Nanobody design against a Campylobacterales acylphosphatase

Target, acylphosphatase from Campylobacterales: MKRYRCIVKGVVQGVWYRKHVAEAAEAAGFLGYVQNLPDGSVEAVADMEAERLEEFEKILKKGSPLSQVESIVCEEVPYDTPFHDFRIVR

Starting nanobody, numbered sequentially along the chain: EVQLVESGGGVVQPGGSLRLSCAASGSISSSNTMAWYRQAPGKQRELVALINVRYLTVSADSVKGRFTISRVNAKDTVYLQMNSLRPEDTALYYCYMLLWYGGREYTYWGQGTLVTVSS

This is the structural model for those sequences.
Amino acid sequence: MKRYRCIVKGVVQGVWYRKHVAEAAEAAGFLGYVQNLPDGSVEAVADMEAERLEEFEKILKKGSPLSQVESIVCEEVPYDTPFHDFRIVR
Amino acid sequence: EVQLVESGGGVVQPGGSLRLSCAASGSISSSNTMAWYRQAPGKQRELVALINVRYLTVSADSVKGRFTISRVNAKDTVYLQMNSLRPEDTALYYCYMLLWYGGREYTYWGQGTLVTVSS
């Protein structure tokens, strides 16, 4: 079990991106959060086995019907307090 | 404290053009997403066009090639150039902005400006 922090750039704020990602991530059994950042990007943090990272990235790339994802950069970060759901952080 | 003020609505014949504008007033730290939504009678409010902080845009399929969104960051202002207007474009058009103030995000809506396209 590892924690990944992904930064998503593109048209990803104001287009229901976080809502769609959170719903898809929860349905797939991921635990973590999504959050808008002031620079217009979205931060997505989730716990998973390393082999599931590609699946998580596909959720982030699909996003919402109106979103346009330009890039996703994920990195492993230190594991911390466990997540218990997948939520939108504001 | 922040208010969005729309202008540019009116009555126009099919095939005509209008330019909507919307400016944010008040103190803001930064602007991020600006957009135009519309609501026709008996319908849900829908996105028309959106422009992000890096000038990337999204438009509804129904308006592609006809409507162009743009922004001027120095004025905290967003525009919608509407060309080749059709009766189905008749709606109340709302300005939307996602703004940051004091490290928090806030969503603001304008009061709306009416666009009527009729023969």
């Amino acid at each position: 079990m590892k924690r990944y922090r992904c930064i998503v750039k593109g048209v990803v704020q104001g287009v229901w991106y976080r809502k769609h990602v959170a719903e898809a991530a929860e349905a797939a059994g991921f635990l973590g959060y999504v959050q808008n950042l002031p620079d217009g990007s979205v931060e997505a943090v989730a716990d998973m086995e390393a082999e599931r990272l590609e699946e998580f990235e596909k959720i982030l790339k699909k996003g919402s019907p109106l979103s346009q994802v330009e890039s996703i950069v994920c990195e492993e970060v230190p594991y911390d307090t466990p997540f218990h759901d997948f939520r939108i952080v504001r | 404290e922040v208010q969005l003020v729309e202008s540019g609505g009116g009555v126009v014949q099919p095939g005509g053009s209008l330019r909507l504008s919307c400016a944010a007033s008040g103190s803001i730290s930064s602007s991020n997403t600006m957009a135009w939504y519309r609501q026709a009678p008996g319908k849900q409010r829908e996105l028309v066009a959106l422009i992000n902080v890096r000038y990337l845009t999204v438009s509804a399929d129904s308006v592609k090639g006809r409507f162009t969104i743009s922004r001027v960051n120095a004025k905290d202002t967003v525009y919608l150039q509407m060309n080749s207007l059709r009766p189905e474009d008749t709606a109340l058009y709302y300005c939307y902005m996602l703004l940051w103030y004091g490290g928090r995000e806030y969503t603001y809506w304008g009061q709306g400006t009416l666009v009527t396209v009729s023969s």

All structures and effects on binding here are computed predictions, not measurements.

Step 1. If Trp100Tyr is introduced, binding is predicted to weaken. In the starting design, Trp100 of CDR3 lies against target residues Asn36, Leu37 and Pro38. With tyrosine, the nanobody cannot be placed reliably on the target. The smaller ring may cover this patch less well, at least in this sequence background. The starting sequence remains the working design.

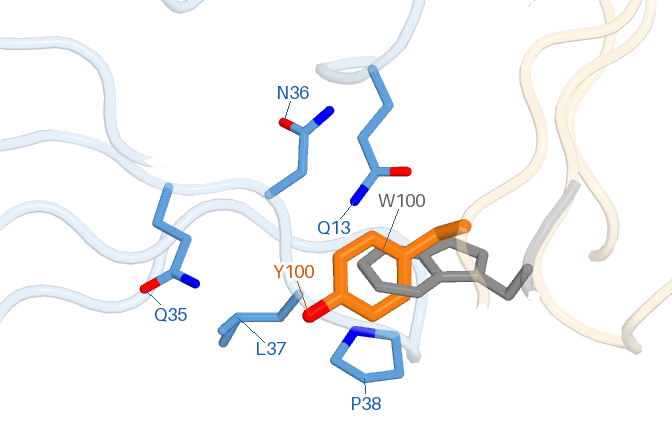
Trp100Tyr near target Gln13, Asn36, Leu37 and Pro38, with the old side chain gray, the new one orange and target residues blue. The close-ups each come from a single predicted structure, whose polar contacts are dashed; a bond that most other predictions lack is treated as absent in the text.

Step 2. Predicted affinity for Asn52Tyr/Val53Ile/Arg54Leu/Leu98Pro is compromised. In CDR2, Asn52 hydrogen-bonds to the backbone of target Gly10, while Val53 and Arg54 only graze the surface. Leu98 in CDR3 rests on target Gln13. The variant has no dependable pose and is dropped. Losing the asparagine amide or constraining CDR3 with proline could be responsible, but the edits cannot be separated.

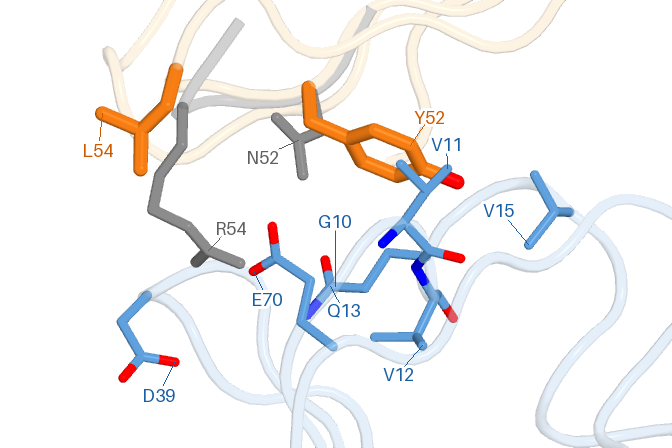
Asn52Tyr and Arg54Leu laid onto the earlier pose, near target Gly10, Val11, Asp39 and Glu70.

Step 3. Given Leu98Trp, the variant is expected to fall short of the working design. Leucine fits against target Gln13, whereas tryptophan leaves the binding mode uncertain. The large indole may crowd this part of the interface, and Leu98 stays.

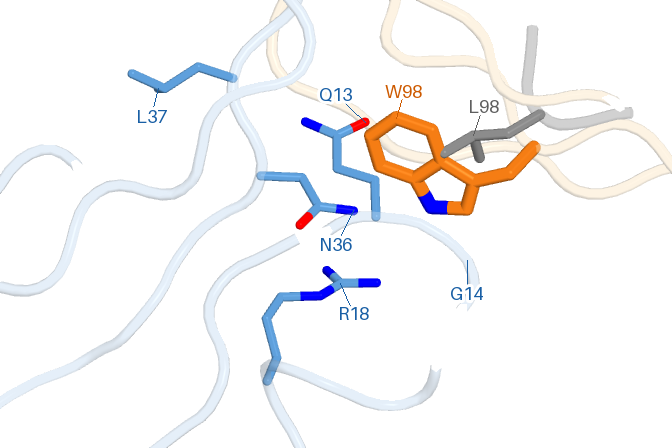
Leu98Trp laid onto the earlier pose, near target Gln13, Gly14, Arg18 and Asn36.

Step 4. With Glu105Gln, the predicted verdict is impaired binding. Glu105 in CDR3 forms a salt bridge with target Arg18 and a hydrogen bond with target Asn36, and no clear complex emerges once it is replaced. Glutamine is similar in size and can still hydrogen-bond, so the missing negative charge is the likely cause. Glutamate is retained.

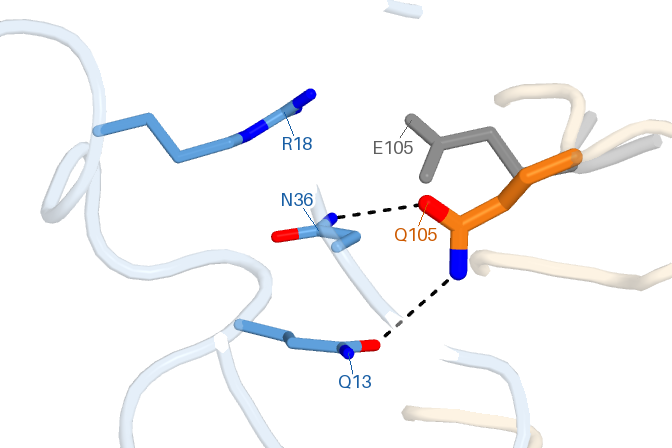
Glu105Gln beside target Gln13, Arg18 and Asn36.

Step 5. Computed affinity for Thr33Ile/Leu56Tyr/Leu98Val/Trp100Met is reduced. Isoleucine lacks the hydroxyl of CDR1's Thr33, a residue that hydrogen-bonds to the backbone of target Gln13. The other edits alter packing residues: Leu56 against target Gly10 and Glu70, Leu98 against Gln13, and Trp100 against Asn36 through Pro38. The new contacts are unresolved, no single edit can be blamed, and none is kept.

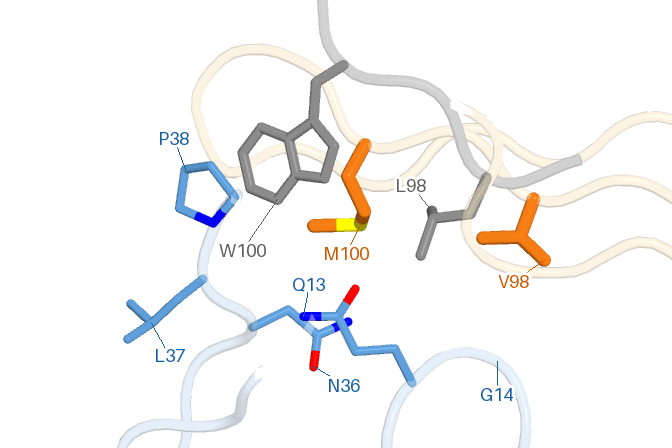
Trp100Met and Leu98Val near target Gln13, Gly14, Asn36, Leu37 and Pro38.

Step 6. Given Ser29Pro/Ser31Tyr/Leu56Gly/Trp100Tyr, the variant is expected to surpass the working design. In CDR1, position 29 makes no steady contact before or after, but Tyr31 reaches target Asp39 and Gly40, which serine does not. Gly56 gives up leucine's packing and just brushes target Val11. Tyr100 lies against target Gln13, Leu37 and Pro38, hydrogen-bonding to Gln13 and the Leu37 backbone. Elsewhere, binder Tyr37 and Arg54 gain hydrogen bonds to the backbones of target Gly14 and Asp39 respectively, binder Tyr55 settles on target Gly10, and binder Leu50 loses target Val15. Trp100Tyr is unfavorable alone, so its companions either outweigh it or change how it fits. All four edits enter the working design.

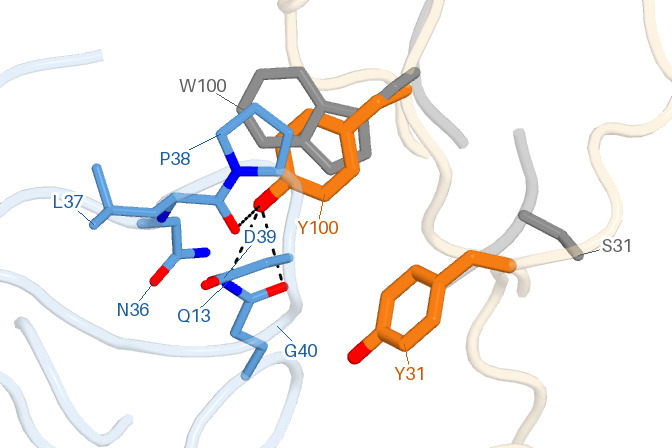
Trp100Tyr and Ser31Tyr with target Gln13 and the stretch from Asn36 to Gly40.

Step 7. If Thr57Gln is introduced, modelled binding suffers. Thr57 in CDR2 has only a glancing contact with target Gln68, yet the glutamine variant cannot be positioned with confidence. So slight a contact does not explain the result, and the edit is set aside.

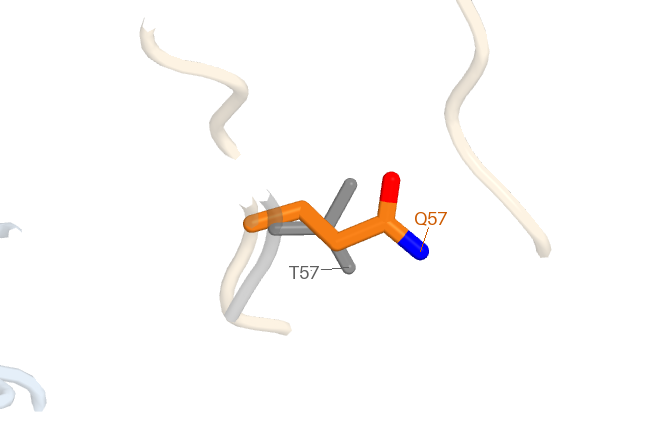
Thr57Gln, with no target residue close enough to be drawn.

Step 8. Predicted affinity for Tyr55Asp is severely compromised. Tyr55 in CDR2 lies across target Lys9, Gly10, Val11 and Glu70, and the aspartate variant has no settled pose. A carboxylate here may be repelled by target Glu70 or be costly to strip of water. The working design is unchanged.

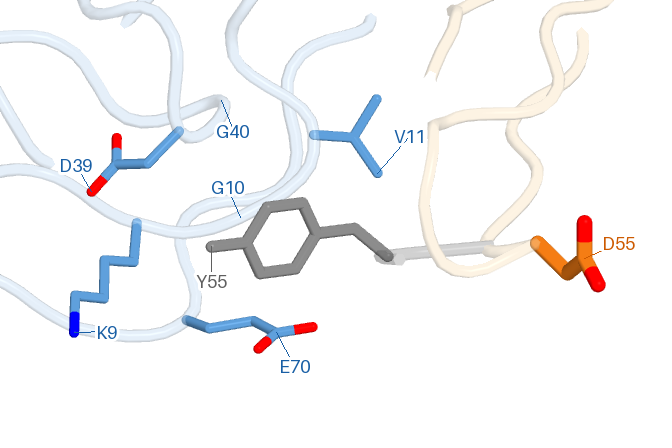
Tyr55Asp laid onto the earlier pose, near target Lys9, Gly10, Val11 and Glu70.

Step 9. Given Leu50Met, binding is expected to fall far short of the working design. Leu50 in CDR2 sits on target Gly14, where the lack of a side chain allows close approach to the backbone. Methionine gives no trustworthy complex. Both residues are hydrophobic, which suggests that leucine's shorter, branched shape matters, and it stays.

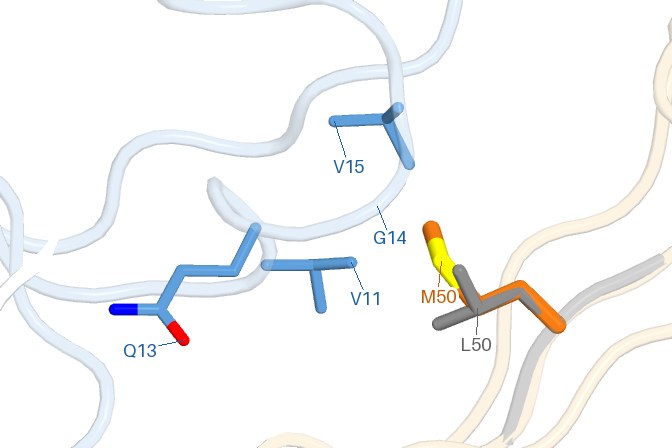
Leu50Met laid onto the earlier pose, near target Val11, Gln13, Gly14 and Val15.

Step 10. With Leu50Asn/Arg54Asn/Val58Phe/Tyr100Trp, the prediction is a large impairment. The edits put a polar residue over target Gly14, replace the arginine bonded to target Asp39's backbone, and enlarge the CDR2 valine resting on target Val11 and Gln68. They also remove Tyr100's hydroxyl. The resulting interface is undefined and the individual effects are unknown, so all four are discarded.

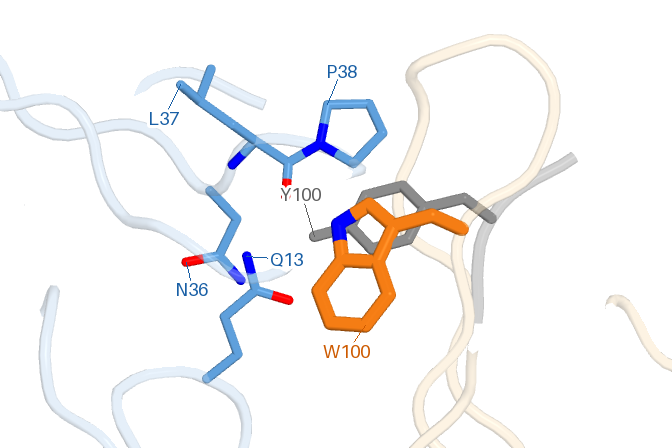
Tyr100Trp laid onto the earlier pose, near target Gln13, Asn36, Leu37 and Pro38.

Step 11. Computed affinity for Tyr55Gly is improved. Glycine makes no steady contact in place of the ring's packing on target Lys9 through Val11 and Glu70. Binder Leu50 regains target Val15, but binder Leu47 leaves target Leu66, and the hydrogen bonds from binder Tyr37 and Tyr100 to target Gly14 and Gln13 disappear. These contacts do not readily explain a gain, though adjacent glycines may let CDR2 relax. Since the ring is dispensable, step 8 probably reflects aspartate itself. Gly55 is carried forward.

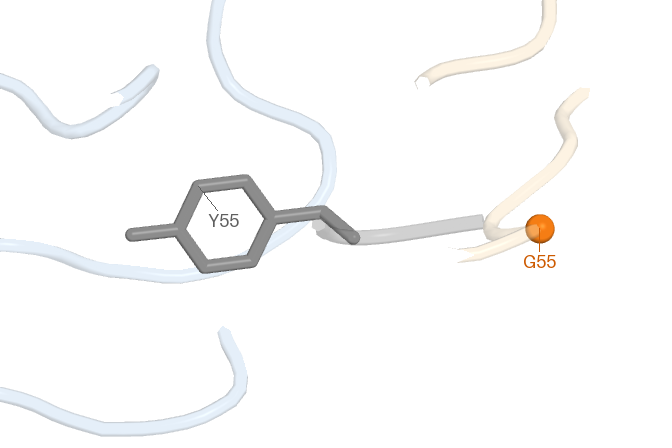
Tyr55Gly with the old binder laid onto the new pose and no target residue close enough to be drawn.

Step 12. Given Thr33Val, the variant is expected to bind better than the working design. By now Thr33 only skims target Gln13, and valine, which swaps a hydroxyl for a methyl, does the same. Binder Tyr100 recovers its packing and hydrogen bond with target Gln13 and adds a hydrogen bond to target Asn36, while binder Leu98 eases off Gln13. The benefit may therefore be indirect, through better seating of CDR3. Val33 is adopted.

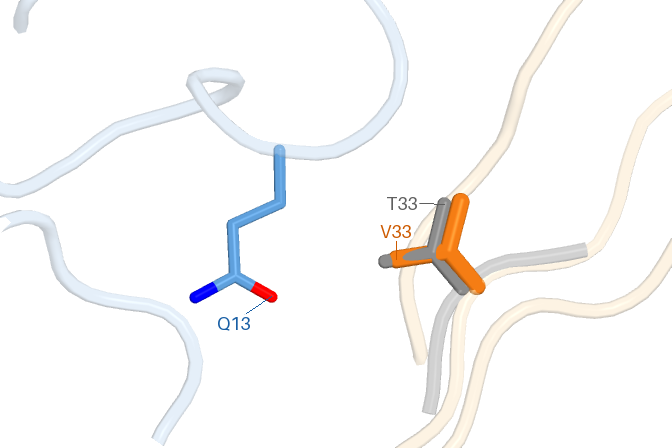
Thr33Val beside target Gln13.

Step 13. If Gly103Trp is introduced, predicted binding is essentially unchanged. Gly103 in CDR3 hardly reaches target Pro38, whereas tryptophan covers both Leu37 and Pro38. However, binder Tyr100 loses its packing on Leu37, so the new ring may merely trade one contact for another. Gly103 stays.

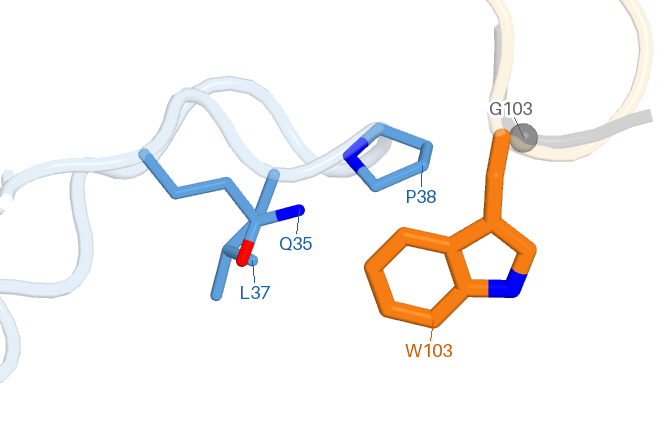
Gly103Trp beside target Gln35, Leu37 and Pro38.

Step 14. Modelled affinity for Val53Ser is about the same. Neither residue holds a contact from this CDR2 position, which fits its tolerance of a polar replacement. Target Gln13 gains packing from binder Leu98 and loses its packing and hydrogen bond with binder Tyr100. The edit is not kept.

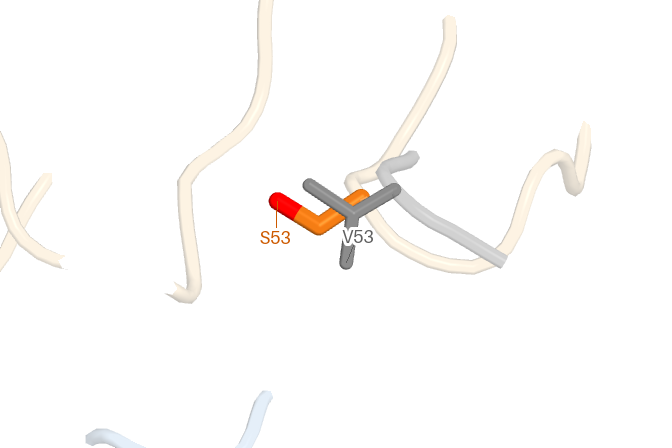
Val53Ser, with no target residue close enough to be drawn.

Step 15. Given Leu50Ile, the variant is expected to bind less well than the working design. Both isomers lie on target Gly14 and Val15, so the contacts alone do not distinguish them. Taken with the methionine result, this suggests a close steric fit that is sensitive to where the side chain branches. Leu50 remains.

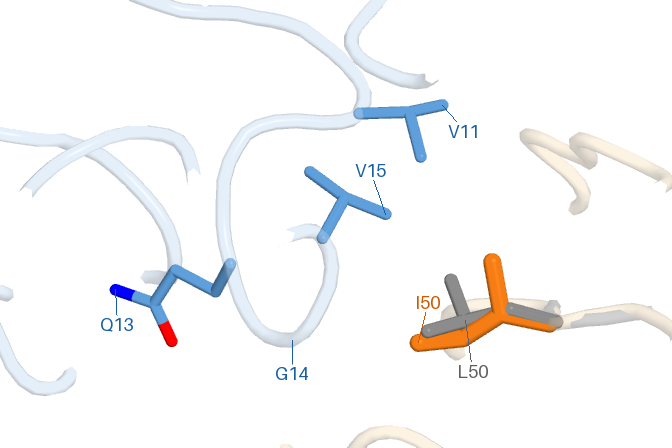
Leu50Ile near target Val11, Gln13, Gly14 and Val15.

Step 16. With Thr57Asn, the predicted verdict is improved binding. Threonine and asparagine both make only light contact with target Val11 and Gln68, leaving the gain unexplained. Asparagine might suit the local CDR2 conformation better than the longer glutamine of step 7, although the backgrounds differ. Asn57 joins the working design.

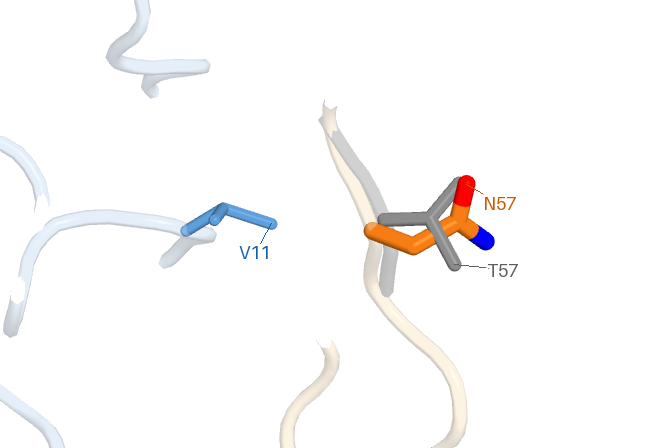
Thr57Asn beside target Val11.

Step 17. Predicted affinity for Tyr31Asn is lower. Tyrosine covers target Asp39 and Gly40, while asparagine keeps Asp39, loses Gly40 and hydrogen-bonds to the Pro38 backbone. Binder Arg54 also gains a salt bridge to target Glu70, and binder Leu98 returns to target Gln13. A broad ring against this loop appears to be worth more than the added polar contacts, which must compete with water. Tyr31 is retained.

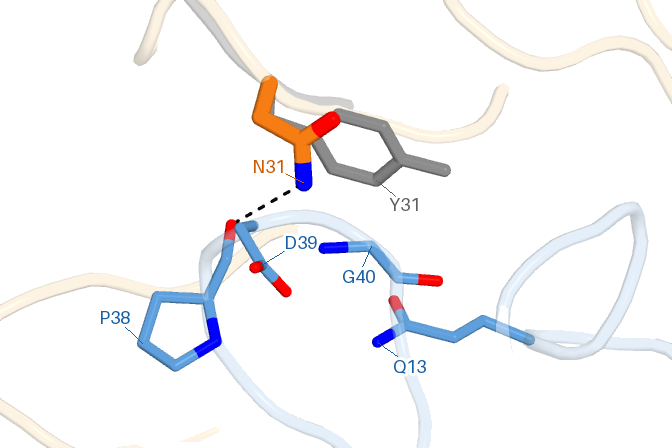
Tyr31Asn near target Gln13, Pro38, Asp39 and Gly40.

Step 18. Given Val58Thr/Tyr96Ala/Leu98Tyr/Glu105Ala, the variant is expected to fall far behind the working design. Threonine brings a hydroxyl to where Val58 nestles against target Val11, Leu66 and Gln68. In CDR3, Tyr96 and Leu98 lightly touch the target around Gly14, and Ala105 cannot reproduce glutamate's bonds to target Arg18 and Asn36. No reliable pose results, and the set is rejected. Step 4 makes the lost charge a suspect, but the other edits may contribute.

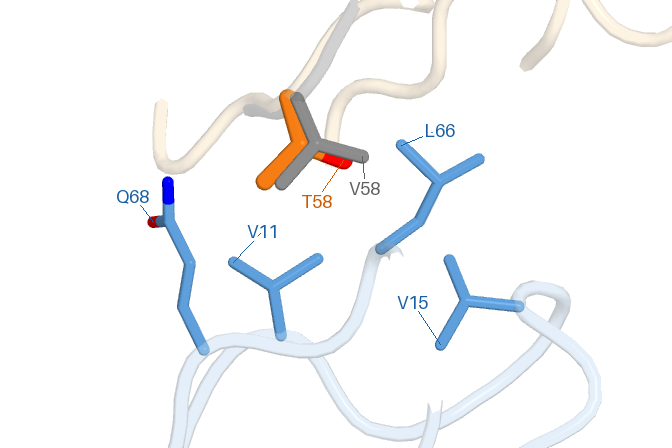
Val58Thr laid onto the earlier pose, near target Val11, Val15, Leu66 and Gln68.

Step 19. If Glu105Ser is introduced, predicted binding drops sharply. Serine is short and neutral, so it cannot form the salt bridge to target Arg18 and probably cannot reach target Asn36. The complex becomes uncertain, as it does with glutamine, again pointing to a need for negative charge. Glu105 stays.

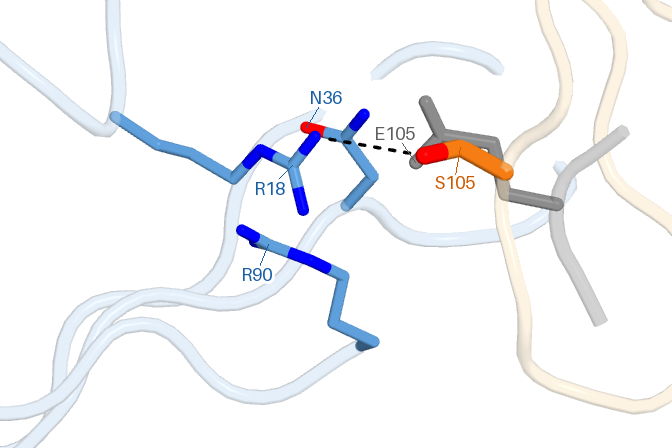
Glu105Ser laid onto the earlier pose, near target Arg18, Asn36 and Arg90.

The best design is the one reached at step 16, carrying Ser29Pro/Ser31Tyr/Thr33Val/Tyr55Gly/Leu56Gly/Thr57Asn/Trp100Tyr. It is predicted to bind far better than the starting nanobody, with a confidently modelled interface.

Final sequence: EVQLVESGGGVVQPGGSLRLSCAASGSIPSYNVMAWYRQAPGKQRELVALINVRGGNVSADSVKGRFTISRVNAKDTVYLQMNSLRPEDTALYYCYMLLYYGGREYTYWGQGTLVTVSS

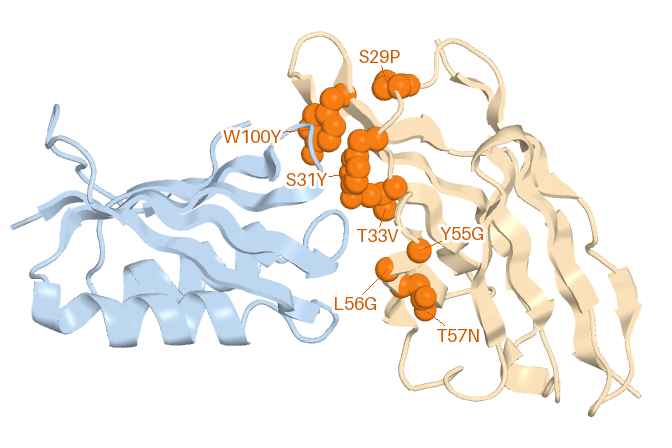
The final complex, with the target pale blue, the binder pale orange and side chains that differ from the start as orange spheres.

Against this target, the predictions favor an interface carried by binder positions 31, 50, 58, 100 and 105. They prefer glutamate at 105 to pair with target Arg18 and Asn36, leucine at 50 over target Gly14 and Val15, and a tyrosine ring at 31 against target Asp39 and Gly40. Tyrosine at 100 combines packing along target Asn36 to Pro38 with hydrogen bonds to Gln13 and Asn36, though it is favored only alongside other edits. Valine at 58 supplies a compact hydrophobic contact with target Val11, Leu66 and Gln68, but is never varied alone. Val33, Gly55 and Asn57 each improve predicted binding with little or no direct contact.

The predictions disfavor a neutral residue at 105, even conservative replacements at 50, asparagine at 31, aspartate at 55, glutamine at 57 and tryptophan at 98. Tryptophan at 103 adds packing without a predicted benefit, so a new contact is best weighed against whatever it displaces.